Shaping a minibinder against a phosphopantetheinyl transferase

A phenylalanine on one of the target's loops lay at the centre of this site, surrounded in the starting model by the binder's leucines and aromatic rings. The target was a 4'-phosphopantetheinyl transferase domain-containing protein, and the binder was a 63-residue minibinder. Nothing here was made or tested, so all structures and outcomes are computed predictions.

Target sequence: MGEITWRGAMIAWAHTSAFDVAEADLAAMGERQLARYRQLDGARASGFLAGRALIRELVLRLGGGPVVHLDSACERCGDDHAAPRIDGFMISVSHAGDLVAVAVAPGMDPLGVDVEADADRTRVAELGPMFAPVSAPDLAGWTRIEAAVKADGRGFAIDPRDVRLEPQPQHEGSPMQAPPTWLADVPDRTSRLQVATLPGPTGYTLSVARG

Starting binder: MSKEDYEEIIDYFDLDDYGLSEREVEEIYETIFEEIMSEEEFEELDEAEKYELFREIYLRLFS

The two are predicted to dock like this:
Amino acid sequence: MGEITWRGAMIAWAHTSAFDVAEADLAAMGERQLARYRQLDGARASGFLAGRALIRELVLRLGGGPVVHLDSACERCGDDHAAPRIDGFMISVSHAGDLVAVAVAPGMDPLGVDVEADADRTRVAELGPMFAPVSAPDLAGWTRIEAAVKADGRGFAIDPRDVRLEPQPQHEGSPMQAPPTWLADVPDRTSRLQVATLPGPTGYTLSVARG
Amino acid sequence: MSKEDYEEIIDYFDLDDYGLSEREVEEIYETIFEEIMSEEEFEELDEAEKYELFREIYLRLFS
């Protein structure tokens, strides 16, 4: 398990095998959370559980609680499959194999996280032709685009080819070890998002976006 | 479509991260295979083409 703080967000990650969460602890986060878990099996059940455990830990550390109750009902259909919400915090979850990454921040500023296994670089490069004639993103560029789309919140309605990333200069006023940042322009959005690729888990590439 | 096929597709596109349900993913693939092309033709597409088709059908059904 590891973590980093960036622009007021806490980002944490863990392998799903690192968690031992009782069903009662999940039920305390909402009966629909337990119900959703019970509809999953295998790796997806393990990933869901680990994601919820990380959300609870980060919300508590950021001053939420003592009860971390999540709402993940879909506004379109009413079923419990949407991204989790809790008043006073922004949350984003990403899975890559048996690794889960979670970002949590207080307030209402947009937040998105994306993680990909470095072993998946070839699979991601196979998406490159959709970007022609412009250069396709590398793995880190792809995670930056995905984090920005998730922070924007419109999901597949956003064409990743239309997300523009402008590198920000890292000048003398920046902390010496601060990660490089980009500004993301997402279609039909009036404000730009701040994006970074962070030092995350070994063997993975992780990016975060924040409004 | 089998449970294993469905789970493979969700994992491949990170669809859980976008909040797509198993039912929504199933509906997209049913639309592709009933209206657009065969499973064999779909497997011949490259990954970019698969992504573009999936997104096109998603937008048609849910936007």

That phenylalanine was Phe156. Around it the target offered a greasy patch at Leu127 and Met130, acids at Asp114 and Glu116, and scattered arginines. Each mutant was built on the best design so far, the incumbent, and compared with it.

Glu24Leu changed a residue in the binder's second helix that formed a salt bridge with the target's Arg76. The predicted binding outlook was negative, and the starting design remained the incumbent. The mutant could not be placed on the target with confidence. Losing the charge pair may have mattered, but an uncertain model cannot show that.

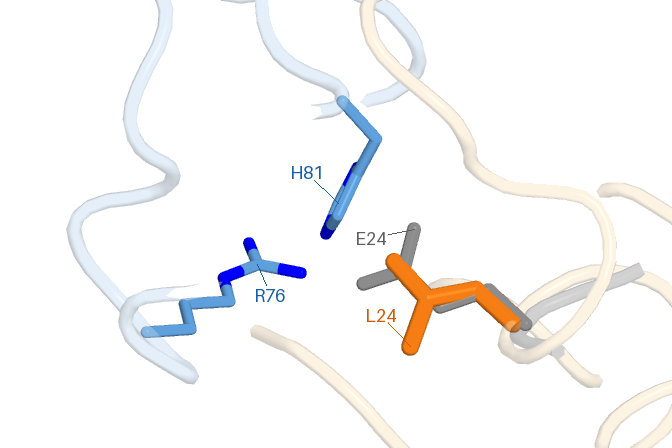
Glu24Leu near the target's Arg76 and His81, with the old side chain in gray, the new one in orange and target residues in blue. Only one of the repeated predictions is pictured each time, with dashes for its possible hydrogen bonds; only those that persist from model to model count as bonds in the text.

Asp14Lys reversed a charge in the loop after the binder's first helix, where the aspartate sat close to the target's Asp114 and Glu116. Predicted binding was better than the incumbent's, and the mutation was kept. Lys14 formed salt bridges with both acids and hydrogen bonds to Ser94 and the backbone of His95 and Val115. Turning repulsion into attraction was the likely reason.

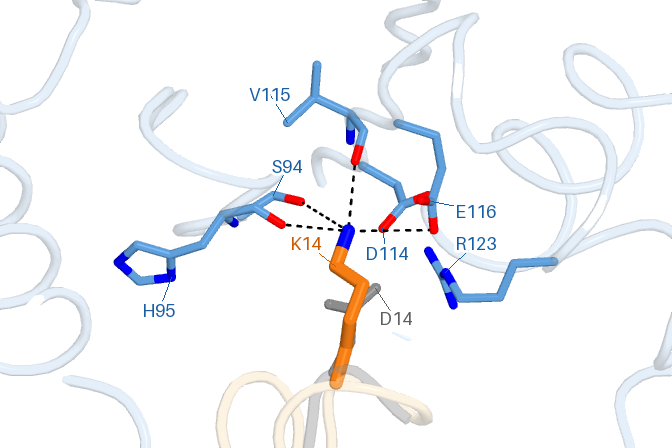
Asp14Lys with the target's Ser94, His95, Asp114, Val115 and Glu116.

Ser21Gly removed a small side chain from the same loop, one that rested against the target's His81. The binder was predicted to bind much as before, so the incumbent stayed. Gly21 made a backbone hydrogen bond to His81, and the binder's Arg23 paired with the target's Asp79. These may simply have offset the lost packing.

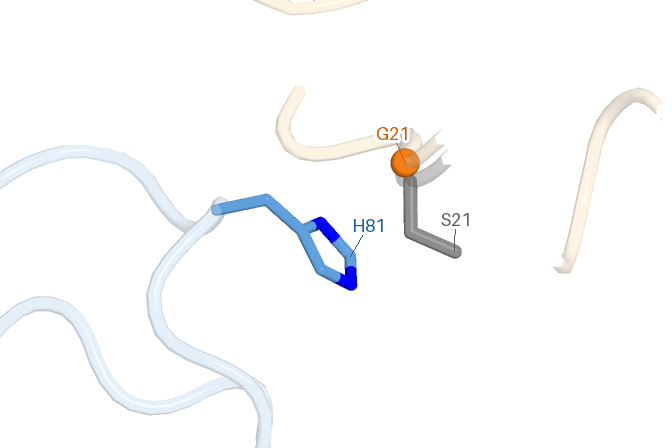
Ser21Gly beside the target's His81.

The next mutant combined Tyr12Ser with Ser21Gly. In the first helix, Tyr12 had leaned on the target's Arg123, with hydrogen bonds to it and to Glu126, while Ser21 touched His81. Predicted affinity came out about level, and neither mutation was kept. Ser12 found no lasting partner, and Gly21 again bonded to His81. Since Ser21Gly alone had also been neutral, the tyrosine appeared dispensable despite its contacts.

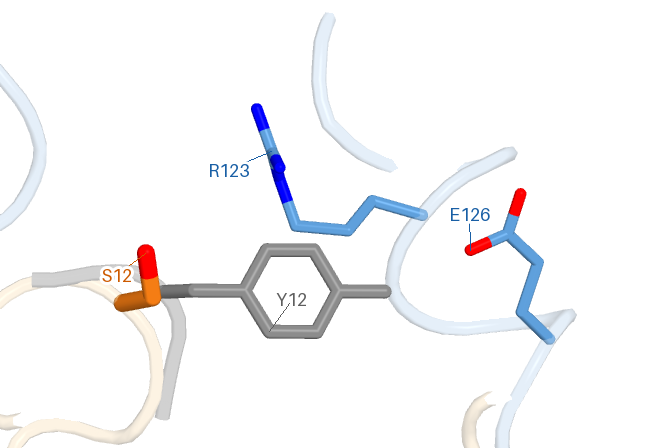
Tyr12Ser with the target's Arg123 and Glu126.

Asp17Pro altered a loop residue that hydrogen-bonded to the target's His95 and formed a salt bridge with Lys150, though it also lay near Asp114. This mutant was predicted to bind far worse and was dropped. Pro17 only grazed His81, and the binder's Tyr12 and Tyr18 lost their hydrogen bonds to the target. Proline has no charge and restricts the backbone, so it probably both removed an anchor and distorted the loop.

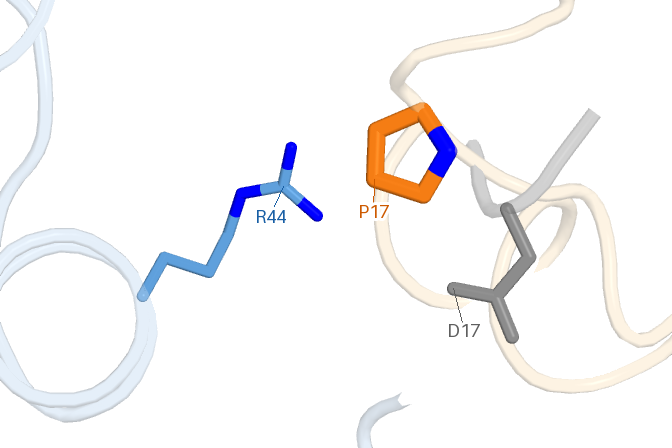
Asp17Pro, with the old binder laid onto the new pose and the target's Arg44 drawn.

Glu47Leu replaced an acid in the binder's fourth helix that pressed against another acid, the target's Glu126. The predicted outlook for binding was unfavorable, and the incumbent held. Leu47 packed against Glu126 and Leu127, which looked reasonable locally. Elsewhere, however, the binder's Tyr18 lost its packing with Glu146 and its Glu52 slipped off Met130, so a small shift across the interface may have outweighed the local relief.

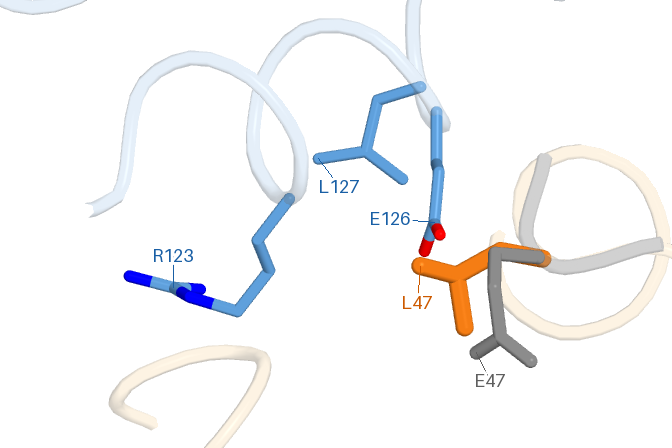
Glu47Leu with the target's Arg123, Glu126 and Leu127.

Glu52Arg flipped a charge further along that helix, where the glutamate lay against the target's Met130 and paired with Arg161. Modelled binding was on par with the incumbent's, and the mutation was not adopted. Arg52 lost both interactions and put its positive charge near Arg161. The contacts did not explain why this cost so little.

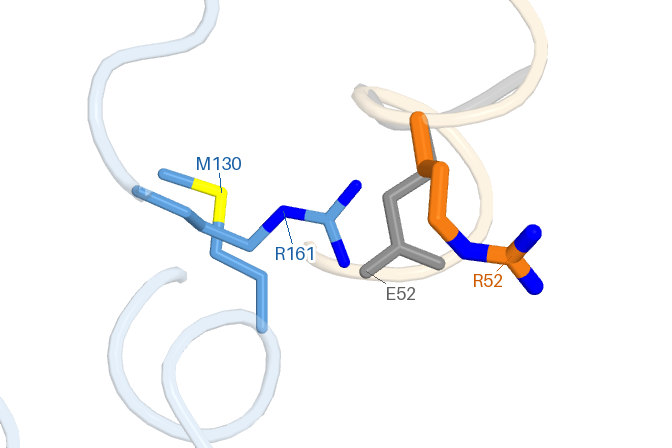
Glu52Arg with the target's Met130 and Arg161.

Arg55Glu targeted another fourth-helix residue. The arginine hydrogen-bonded to the backbone of the target's Phe156 and Ala157, packed on Phe156 and formed a salt bridge with Asp159. The binder was now predicted to bind less readily, so Arg55 stayed. Glu55 lost the hydrogen bonds and the Phe156 contact and sat against Asp159, where repulsion between the acids was a plausible cause.

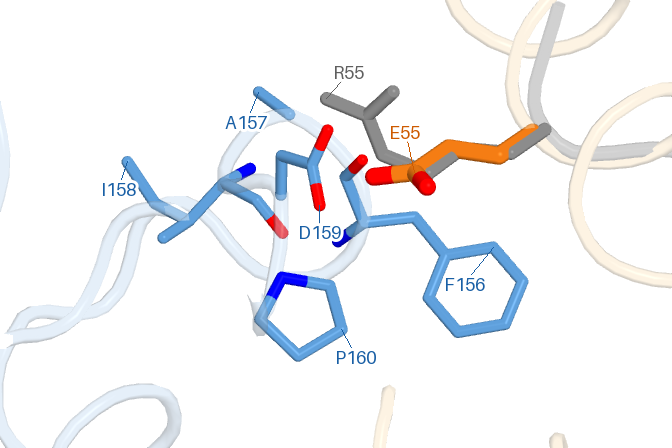
Arg55Glu beside the target's loop from Phe156 to Pro160.

Ile10Arg and Tyr12Ser came together in the first helix. Ile10 had only brushed the target's Arg44, while Tyr12 engaged Arg123 and Glu126. The predicted result was a large gain in affinity, and this double mutant became the incumbent. Arg10 packed against Arg44 despite their like charges, and Ser12 hydrogen-bonded to Arg123. The binder's Asp17 also settled against Ser94, and its Arg55 reached the backbone of Ile158.

Arginines can stack their flat ends, and the whole binder may have seated better. Tyr12Ser had done little in its earlier pairing, but Ile10Arg was never tried alone, so the credit belonged to the pair.

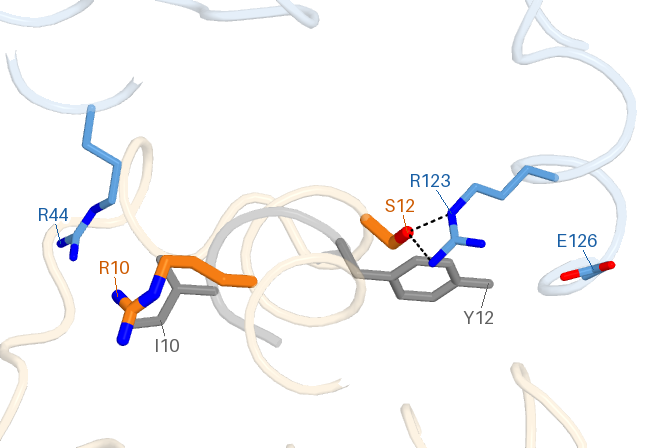
Ile10Arg and Tyr12Ser with the target's Arg44, Arg123 and Glu126.

Arg55Leu returned to the arginine that bonded to the target's backbone from Phe156 to Ile158 and paired with Asp159. This one was expected to bind about the same, and the incumbent was unchanged. Leu55 gave up the polar interactions but still packed on Phe156 and Asp159. Taken with the glutamate result, this suggested that covering Phe156 and avoiding a negative charge mattered more than the salt bridge.

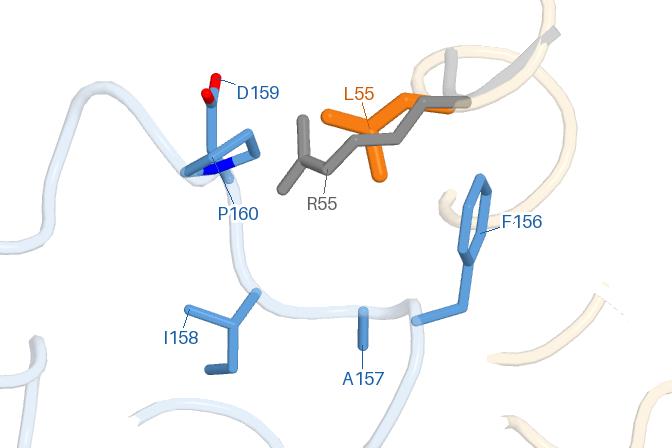
Arg55Leu beside the target's loop from Phe156 to Pro160.

Glu47Leu was then tried on the incumbent carrying Arg10, Ser12 and Lys14, in which Glu47 still crowded the target's Glu126. The predicted binding outlook was positive, and Leu47 was carried forward. It touched Glu126 and Leu127 just as before, but the earlier losses did not recur, and the binder's Phe13 gained contact with Phe156. Swapping a repelled acid for a hydrophobic side chain apparently paid off only when the rest of the interface could accommodate it.

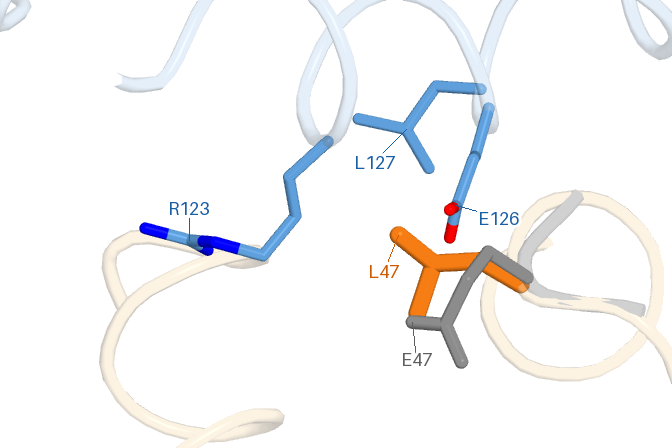
Glu47Leu in the updated binder, with the target's Arg123, Glu126 and Leu127.

Leu20Val and Ser21Gly shortened neighboring loop residues, which packed on the target's Phe156 and His81 respectively. Computed binding was worse than the incumbent's, and the pair was discarded. Val20 made only glancing contact with those two residues, Gly21 bonded to His81 through its backbone, and the binder's Arg55 lost its hydrogen bond to Ile158. The loop may have loosened around Phe156.

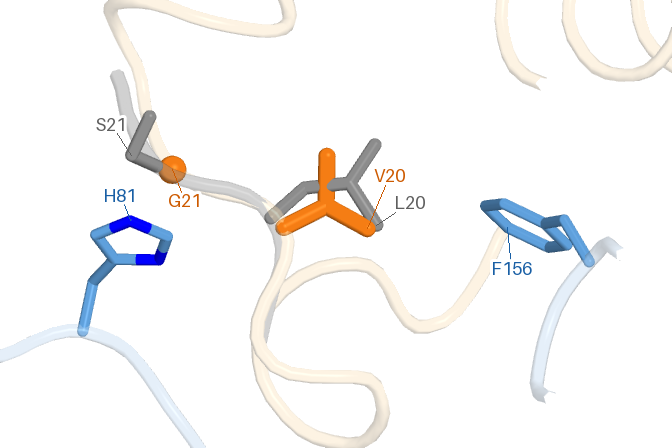
Leu20Val and Ser21Gly with the target's His81 and Phe156.

Ser21Gly was next applied alone, again removing the side chain that lay against the target's His81. The binder was predicted to bind as it had before, and Ser21 was retained. The backbone hydrogen bond to His81 and the pairing of the binder's Arg23 with Asp79 both reappeared, seemingly another even trade.

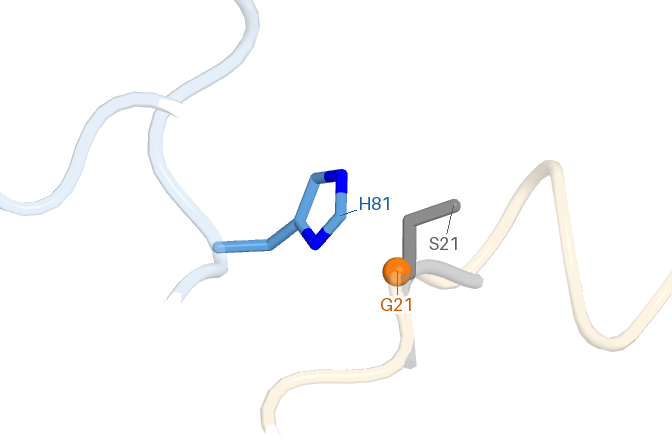
Ser21Gly in the updated binder, beside the target's His81.

Leu20Val alone trimmed the leucine that rested on the target's Phe156. Predicted affinity was roughly at parity, so the incumbent stood. With Ser21 present, Val20 still packed on the ring. Each mutation was thus tolerated separately but not together, perhaps because a shorter side chain could no longer stay on Phe156 once glycine made the loop more flexible.

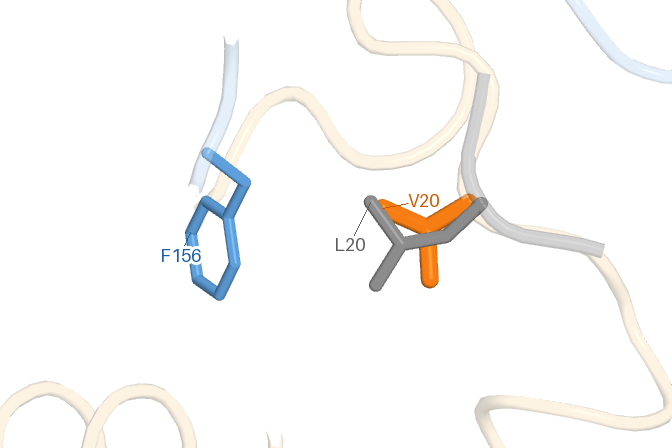
Leu20Val beside the target's Phe156.

Arg10Gln and Tyr58Lys changed two distant positions. Arg10 had lain against the target's Arg44, and Tyr58, in the fourth helix, against Phe156 and Ala157. The mutant was predicted to bind far worse and was set aside. No reliable pose emerged. Putting a charge in place of a ring beside Phe156 could have hurt, as could losing the arginine, and the two effects could not be separated.

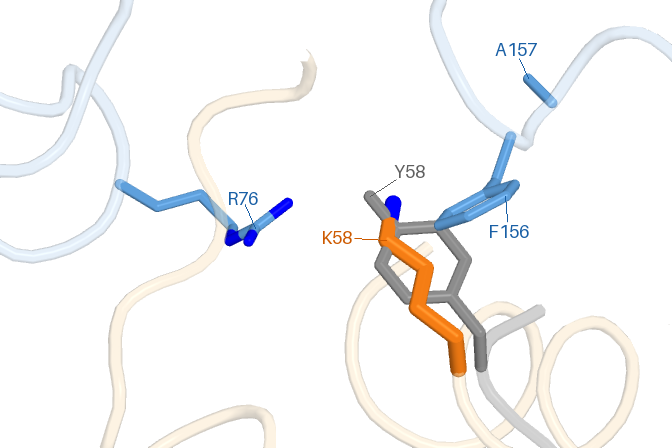
Tyr58Lys with the target's Arg76, Phe156 and Ala157.

The best design overall carried Ile10Arg, Tyr12Ser, Asp14Lys and Glu47Leu. It had a confidently modelled interface and was predicted to bind far better than the start.

Final binder: MSKEDYEEIRDSFKLDDYGLSEREVEEIYETIFEEIMSEEEFEELDLAEKYELFREIYLRLFS

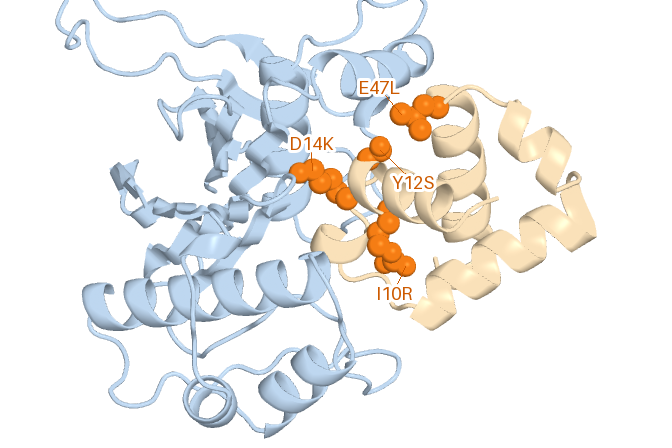
The whole final complex, with the target in pale blue, the binder in pale orange and the side chains that differ from the start as orange spheres.

The predictions favored a hydrophobic collar around the target's Phe156, supplied by the binder's Phe13, Leu15, Tyr18, Leu20, Tyr51, Phe54 and Tyr58, though most of these were never varied. They favored lysine at binder position 14, facing the target's Asp114 and Glu116, and aspartate at 17, facing His95 and Lys150. Arg10 and Ser12 were favored as a pair, and leucine at 47 only with that pair in place. Position 55 accepted arginine or leucine, both able to pack on Phe156, while position 52 tolerated either charge.

The predictions argued against acids at binder positions 14 and 55, proline at 17, leucine in place of Glu24, shrinking 20 and 21 together, and combining Arg10Gln with Tyr58Lys. Above all, they favored keeping Phe156 covered and answering the target's acidic pocket with a positive charge.